The surface in question is a patch of strands and neighboring loops on a DUF2513 domain-containing protein from Pseudomonas, where aromatic and aliphatic side chains lie among glycines and polar and charged groups. The binder is a helical miniprotein of 76 residues. Every structure and effect described here comes from a computer prediction, and nothing has been measured.

Target sequence: MLCAWPATMVRMKIHSHGAEDMQRNWDLIRMILLDLEEANGEHRKAEEMPPFPADWVALHMKMMEEGGLIEGNDPGFLSGPPQFFALGLTWKGRELLDSIRAPSVWDKTKGLLKEKGIGLTLDTIKAAVVTVVTQLLKS

Starting binder: MEEIYEKVKEKLKKVLKNPEDLKDFEIILKSTIKFLELAKKRGKNLEKSLNFYLKQAYPGKIDEEELERVVKEAFQ

The two are predicted to dock like this:
Amino acid sequence: MLCAWPATMVRMKIHSHGAEDMQRNWDLIRMILLDLEEANGEHRKAEEMPPFPADWVALHMKMMEEGGLIEGNDPGFLSGPPQFFALGLTWKGRELLDSIRAPSVWDKTKGLLKEKGIGLTLDTIKAAVVTVVTQLLKS
Amino acid sequence: MEEIYEKVKEKLKKVLKNPEDLKDFEIILKSTIKFLELAKKRGKNLEKSLNFYLKQAYPGKIDEEELERVVKEAFQ
Repeated sequence: MLCAWPATMVRMKIHSHGAEDMQRNWDLIRMILLDLEEANGEHRKAEEMPPFPADWVALHMKMMEEGGLIEGNDPGFLSGPPQFFALGLTWKGRELLDSIRAPSVWDKTKGLLKEKGIGLTLDTIKAAVVTVVTQLLKS
Repeated sequence: MEEIYEKVKEKLKKVLKNPEDLKDFEIILKSTIKFLELAKKRGKNLEKSLNFYLKQAYPGKIDEEELERVVKEAFQ
């Protein structure tokens, strides 16, 4: 039971968890990068990006700002749901987006890391992308 | 930005009638100025940035004409 966490239970647990325990969801991070690129300099309030609820989006934007991928701020309201106001991508955020923009590259990158039992981090994703792109160029 | 802070503080207090809306007033003002500093660094229109931020910080609490006036007067 505990060894095989079903996808439904993982999603329910994540949706019910507080902000401090949220795991990084790299699919959501990629979605946020794409959305901010599409915004083309317009302001963005963190809102629902299905299947991800608005509080997940706000918390991920906050983590991404702390990691230097985007610029924006948490308004700091004492009560109520998490919020975030985004202004745009940083240079570092755009470089990451450029690496994982193509769905085929992104899917192969995740597949490679899963196959090797390696967790997703900024560093492992960047390394895996290099491998995936190198393999594609050899074809 | 201190001049904009004081003007927004003065003007916004006049349009927020409900005392509960003033609960986090100083915190919201400080985060507003932080947002404007970031917007200025990125070359954004500061009036649009201020309008956007206050509209989202006080949803449904400020009439749109009043908000536009507050924003314009903050930069005069």

Each step edits the reference, meaning the best design so far. At first that is the starting binder, which the model cannot place on the target with confidence.

## Step 1: A39G and F52N

These edits replace Ala39 in the binder's second helix and Phe52 in its third, neither of which has reliable contacts to read. Relative to the reference, the pair is predicted to bind worse.

The placement stays uncertain. Glycine and asparagine both tend to destabilize helices, which may contribute, but their effects cannot be separated.

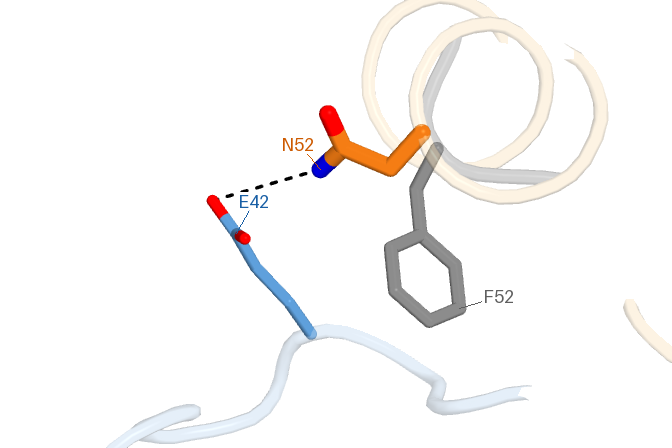
F52N near the target's Glu42, with the old binder laid onto the new pose; the old side chain is gray, the new one orange and the target's residues blue. Dashes in these pictures mark polar contacts in a single prediction; a bond that most other predictions lack is treated as absent in the text.

## Step 2: F35K

The binder's Phe35, in helix 2, also has no established partner. With lysine there, the model predicts impaired binding.

No dependable pose emerges. Trading an aromatic ring for a charge may remove useful hydrophobic surface, though no contacts confirm it.

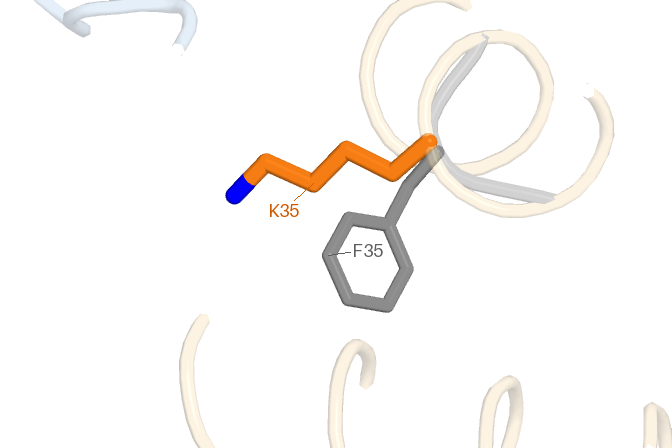
F35K, with the old binder laid onto the new pose and no target residue near enough to draw.

## Step 3: K41R

Lys41 lies further along the binder's helix 2, its contacts unknown. From what the model says, arginine likely makes little difference to binding.

The positive charge is preserved, the pose remains unsettled, and the reference stays.

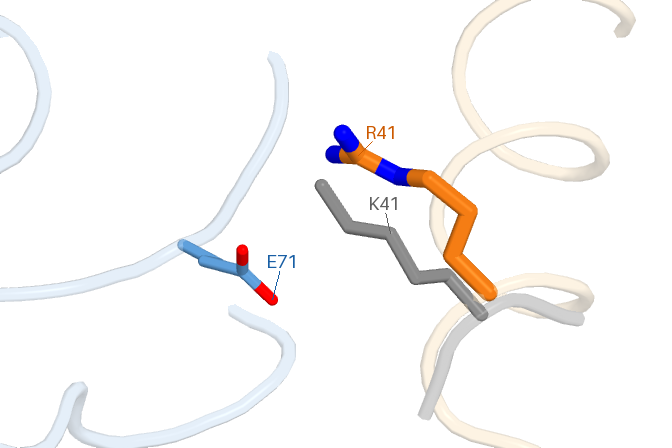
K41R beside the target's Glu71.

## Step 4: L38F

This edit puts an aromatic ring in place of the binder's Leu38, another helix 2 residue without known partners. The computed effect on binding is unfavorable.

The ring may be too bulky, but with no trustworthy pose that is a guess.

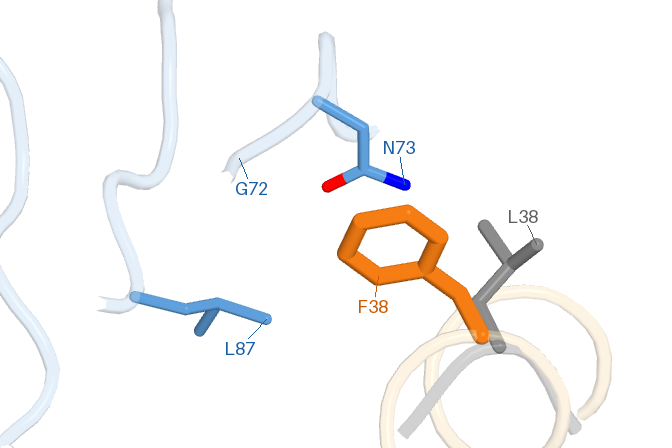
L38F near the target's Gly72, Asn73 and Leu87, with the old binder laid onto the new pose.

## Step 5: D24T and L38F

L38F now comes with threonine in place of Asp24, in a binder loop. Neither original residue has defined contacts. The model marks this design as probably looser than the reference.

Again the binder finds no clear position. D24T does not rescue L38F, and the starting sequence remains the reference.

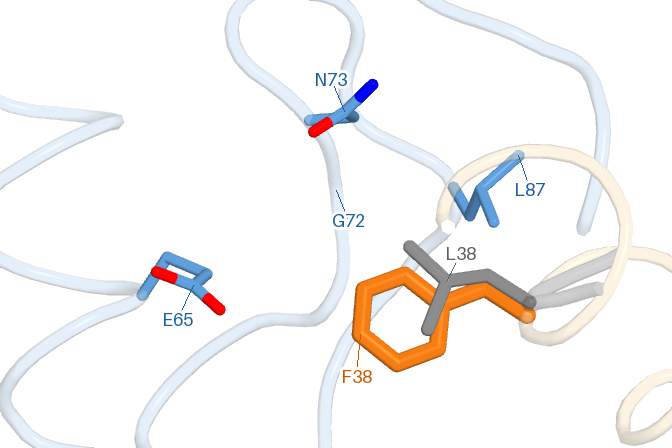
L38F with the target's Glu65, Gly72, Asn73 and Leu87.

## Step 6: A57M

The binder's Ala57, in helix 3, has a small side chain and no assignable contacts. Modeling suggests that with methionine the binder gains a great deal of affinity.

A confident pose appears, with Met57 resting against the target's Pro75, Phe77 and Phe85. Its long, flexible, nonpolar side chain plausibly fills a space between these rings that alanine cannot span. A57M joins the reference.

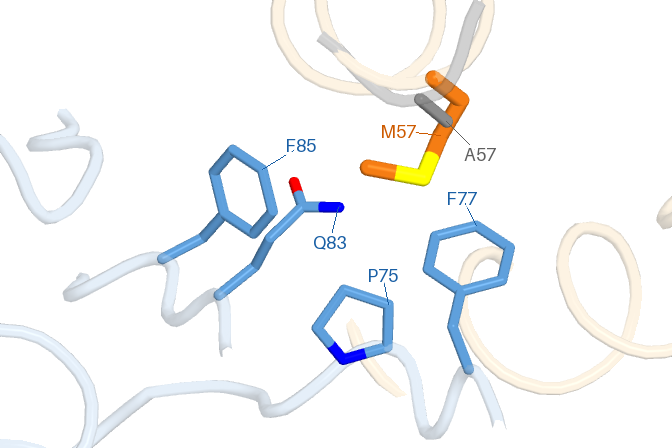
A57M among the target's Pro75, Phe77, Gln83 and Phe85.

## Step 7: S31N

The binder's Ser31, in helix 2, lies against the target's Pro75 and hydrogen bonds through its backbone to the target's Asn73. Compared with the reference, asparagine here is predicted to bind far worse.

The model can no longer place the binder reliably. The helix approaches the target closely at this point, so the larger side chain probably lacks room.

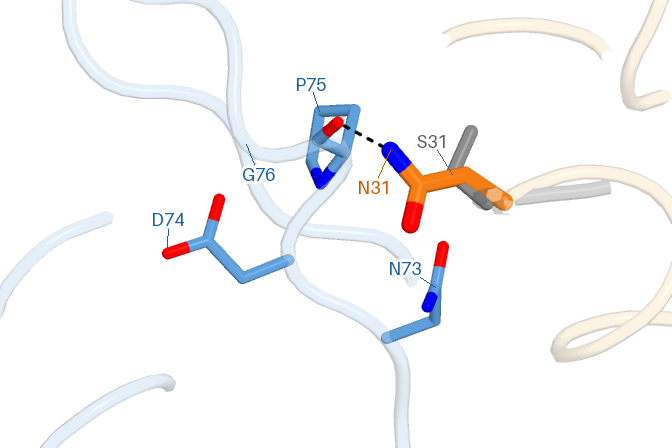
S31N beside the target's Asn73, Asp74, Pro75 and Gly76.

## Step 8: Q56E

Gln56, in the binder's helix 3, leans on the target's Phe85. For glutamate in its place, the model predicts improved binding.

Glu56 keeps that contact and adds a salt bridge to the target's Lys45, while the binder's Ser49 picks up packing against the target's His43. A nearly identical shape with a complementary charge is the likely explanation. Q56E is carried forward.

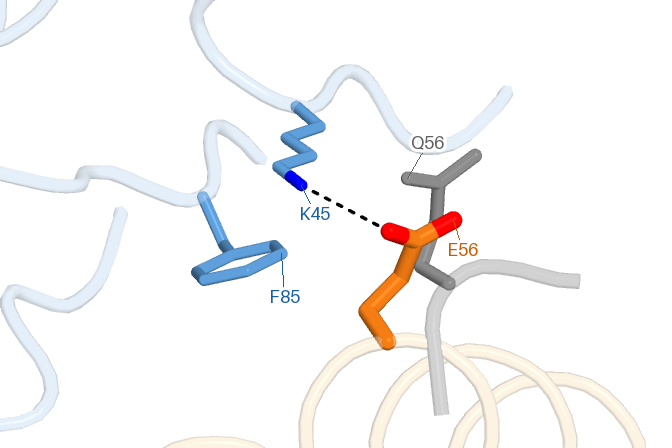
Q56E with the target's Lys45 and Phe85.

## Step 9: I28T and F52L

The binder's Ile28, in helix 2, touches the target's Phe77, and its Phe52 touches the target's His43 and Phe85. According to the model, changing both likely diminishes binding sharply.

Thr28 still reaches Phe77, but Leu52 has no lasting contact. The binder's Ile27 shifts from the target's Phe77 to Leu78, and its Ser49 loses a hydrogen bond to the target's His43. New hydrogen bonds elsewhere do not compensate. Lost aromatic packing is a plausible cause, though the more polar threonine may share the blame.

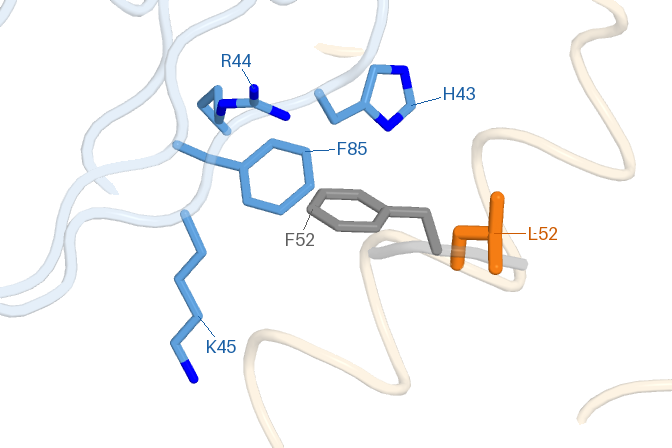
F52L near the target's His43, Arg44, Lys45 and Phe85.

## Step 10: I27N and L38I

In the binder's helix 2, Ile27 meets the target's Phe77, while Leu38 covers the target's Gly72 and Leu87. The computed effect of this pair is strongly unfavorable for binding.

Ile38 keeps the same partners, but Asn27 makes no stable contact, and the binder's Asp24 also leaves the target's Phe77. The binder's Arg42 gains a hydrogen bond to the backbone of the target's Leu87. The contacts point toward lost cover on Phe77, although neither edit is tested alone.

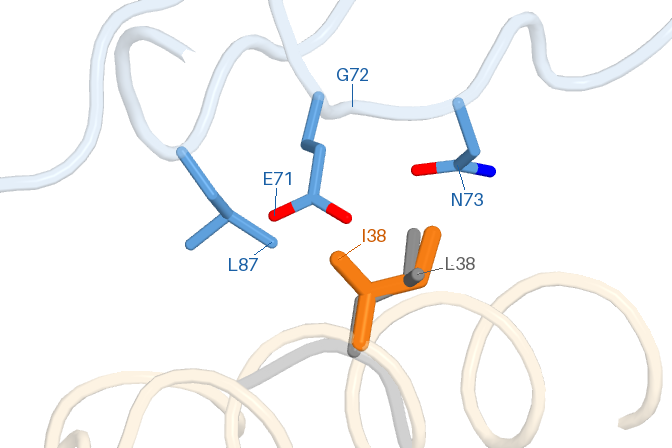
L38I with the target's Glu71, Gly72, Asn73 and Leu87.

## Step 11: I28T and F35Y

Here the binder's Ile28, against the target's Phe77, changes along with its Phe35, which touches the target's His43, Asn73, Phe85 and Leu87. The prediction is a looser complex than the reference.

Both replacements keep their partners, and Tyr35 adds a hydrogen bond to His43. However, the binder's Arg42 and Ser49 lose packing against the target's Glu71 and His43, respectively. Each edit brings a hydroxyl into a largely nonpolar contact, where shedding water may cost more than the new bond repays.

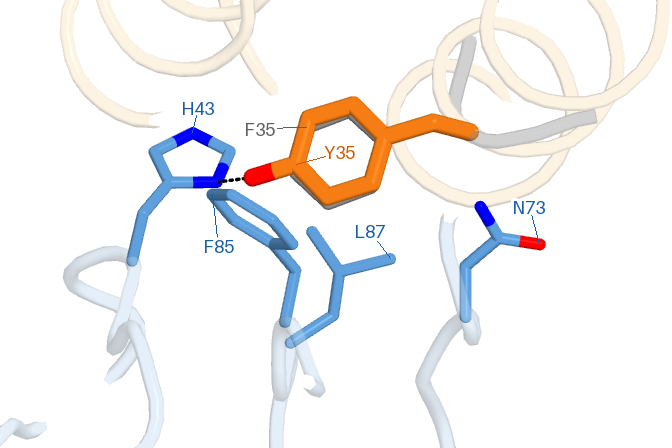
F35Y among the target's His43, Asn73, Phe85 and Leu87.

## Step 12: L38I and K41R

The binder's Leu38 sits on the target's Gly72 and Leu87, while its Lys41 has no persistent partner. With both edits, modeling suggests that the binder gains affinity.

Ile38 preserves the packing, Arg41 forms a salt bridge with the target's Glu71, and the binder's Arg42 hydrogen bonds to the backbone of the target's Leu87. That last bond also accompanied L38I in step 10. K41R alone changed little in step 3, but it may need a settled interface to be useful. Either edit could contribute, and both enter the reference.

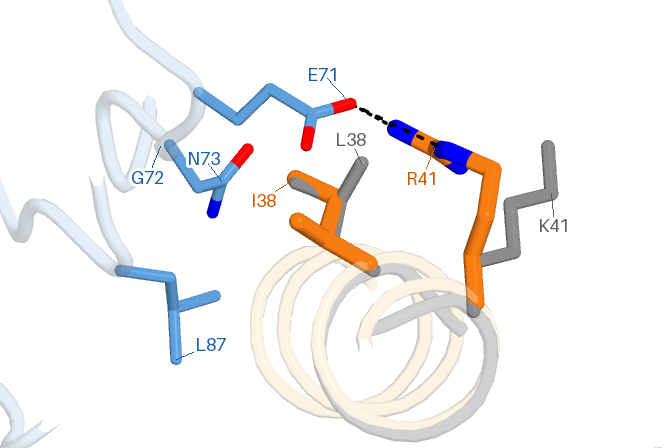
L38I and K41R with the target's Glu71, Gly72, Asn73 and Leu87.

## Step 13: K7R

Lys7, in the binder's first helix, makes no regular contact with the target. Relative to the reference, the arginine version is predicted to bind about the same.

Arg7 makes none either, as expected for a conservative change outside the interface. The binder's Phe35 picks up a contact with the target's Asn73 without evident benefit, and Lys7 stays.

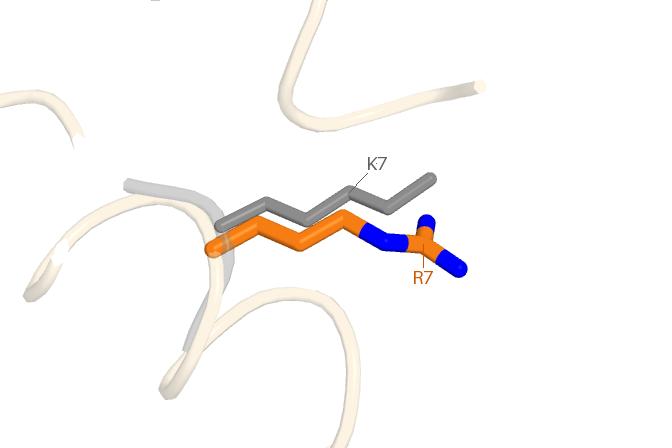
K7R, with no target residue near enough to draw.

## Step 14: M57G

The binder's Met57 lies against the target's Pro75, Phe77 and Phe85. For glycine, the model predicts severely impaired binding.

All that packing disappears, leaving a hydrogen bond from the Gly57 backbone to the target's Gln83. Helix 2 gains contacts with the target's Asn73, but these do not make up the loss. Together with step 6, this suggests that position 57 needs nonpolar bulk, and glycine may also loosen the helix.

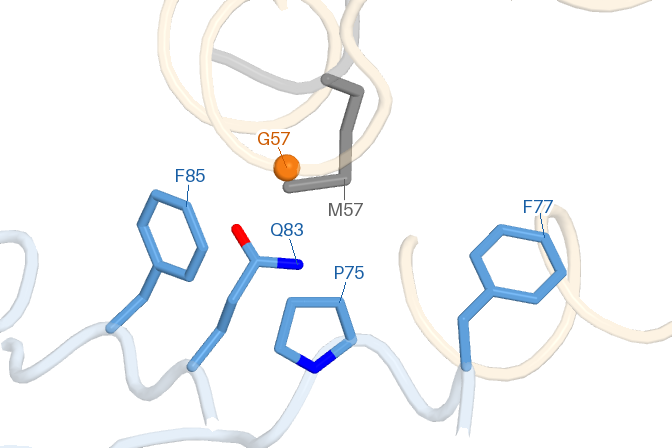
M57G with the target's Pro75, Phe77, Gln83 and Phe85.

## Step 15: F35Y and F52L

The binder's Phe35 and Phe52 both touch the target's His43 and Phe85, and Phe35 also reaches its Leu87. From what the model says, replacing both likely weakens binding greatly.

Tyr35 loses His43, and Leu52 loses Phe85. The binder's Arg42 and Ser49 give up hydrogen bonds, and a new salt bridge from its Lys34 to the target's Glu65 is not enough. The original rings seem to fit this patch better as a pair, though neither edit's share is known.

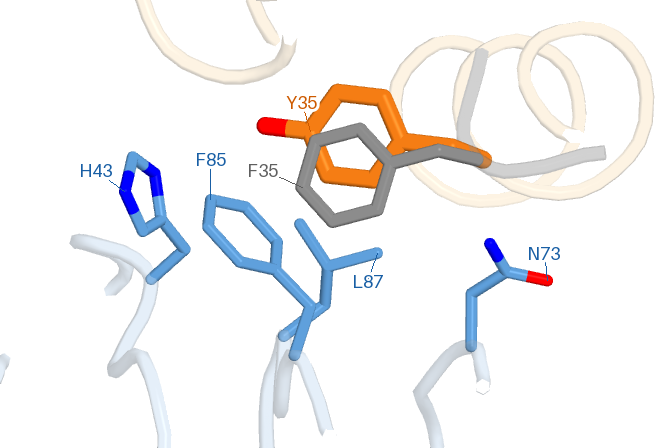
F35Y near the target's His43, Asn73, Phe85 and Leu87.

## Step 16: F52Y and Y53D

The binder's Phe52 rests on the target's His43 and Phe85. Its neighbor Tyr53 also touches Phe85 and hydrogen bonds to the target's Asn73. The computed effect of editing both is highly unfavorable for binding.

The pose becomes unreliable. Aspartate removes a ring and puts a charge by a hydrophobic surface, which could explain the result, but the added hydroxyl at position 52 may matter too.

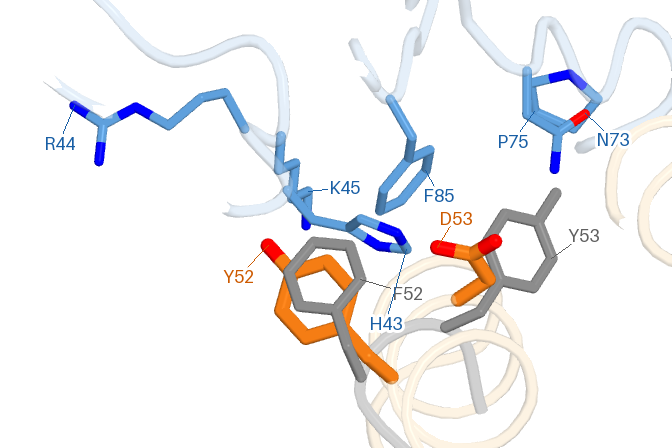
F52Y and Y53D with the target's His43, Arg44, Lys45, Asn73, Pro75 and Phe85.

## What this target asks of a binder

The best design is the one from step 12, carrying L38I, K41R, Q56E and A57M. It has a confident modeled interface and is predicted to bind far better than the start.

Final binder: MEEIYEKVKEKLKKVLKNPEDLKDFEIILKSTIKFLEIAKRRGKNLEKSLNFYLKEMYPGKIDEEELERVVKEAFQ

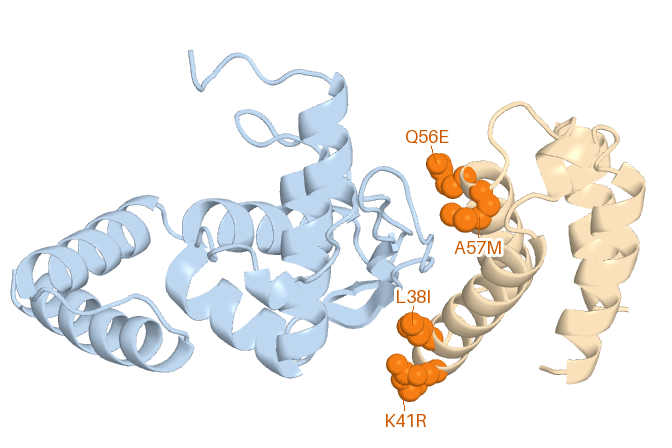
The final complex, with the target pale blue, the binder pale orange and side chains that differ from the start shown as orange spheres.

Above all, the predictions favor nonpolar cover for the target's Pro75, Phe77 and Phe85. A long hydrophobic side chain at binder position 57 has the clearest support, since methionine far outperforms alanine and glycine. The binder's Phe35, Phe52 and Tyr53 gather around the target's Phe85, its Ile27 and Ile28 cover Phe77, and its Ile38 lies over Gly72 and Leu87. Much of the evidence for these positions comes from paired edits.

Around that core, the predictions favor complementary charges: binder Glu56 facing the target's Lys45, and binder Arg41 and Arg42 facing its Glu71. Arg42 also hydrogen bonds to the target backbone at Leu87 and Leu89. Binder position 31 appears to need a small residue such as serine.

The changes to avoid, by these predictions, are crowding position 31, shrinking position 57, putting phenylalanine at 38, and making the hydrophobic contact residues smaller or more polar. An extra hydrogen bond or salt bridge is not expected to repay the loss of that packing.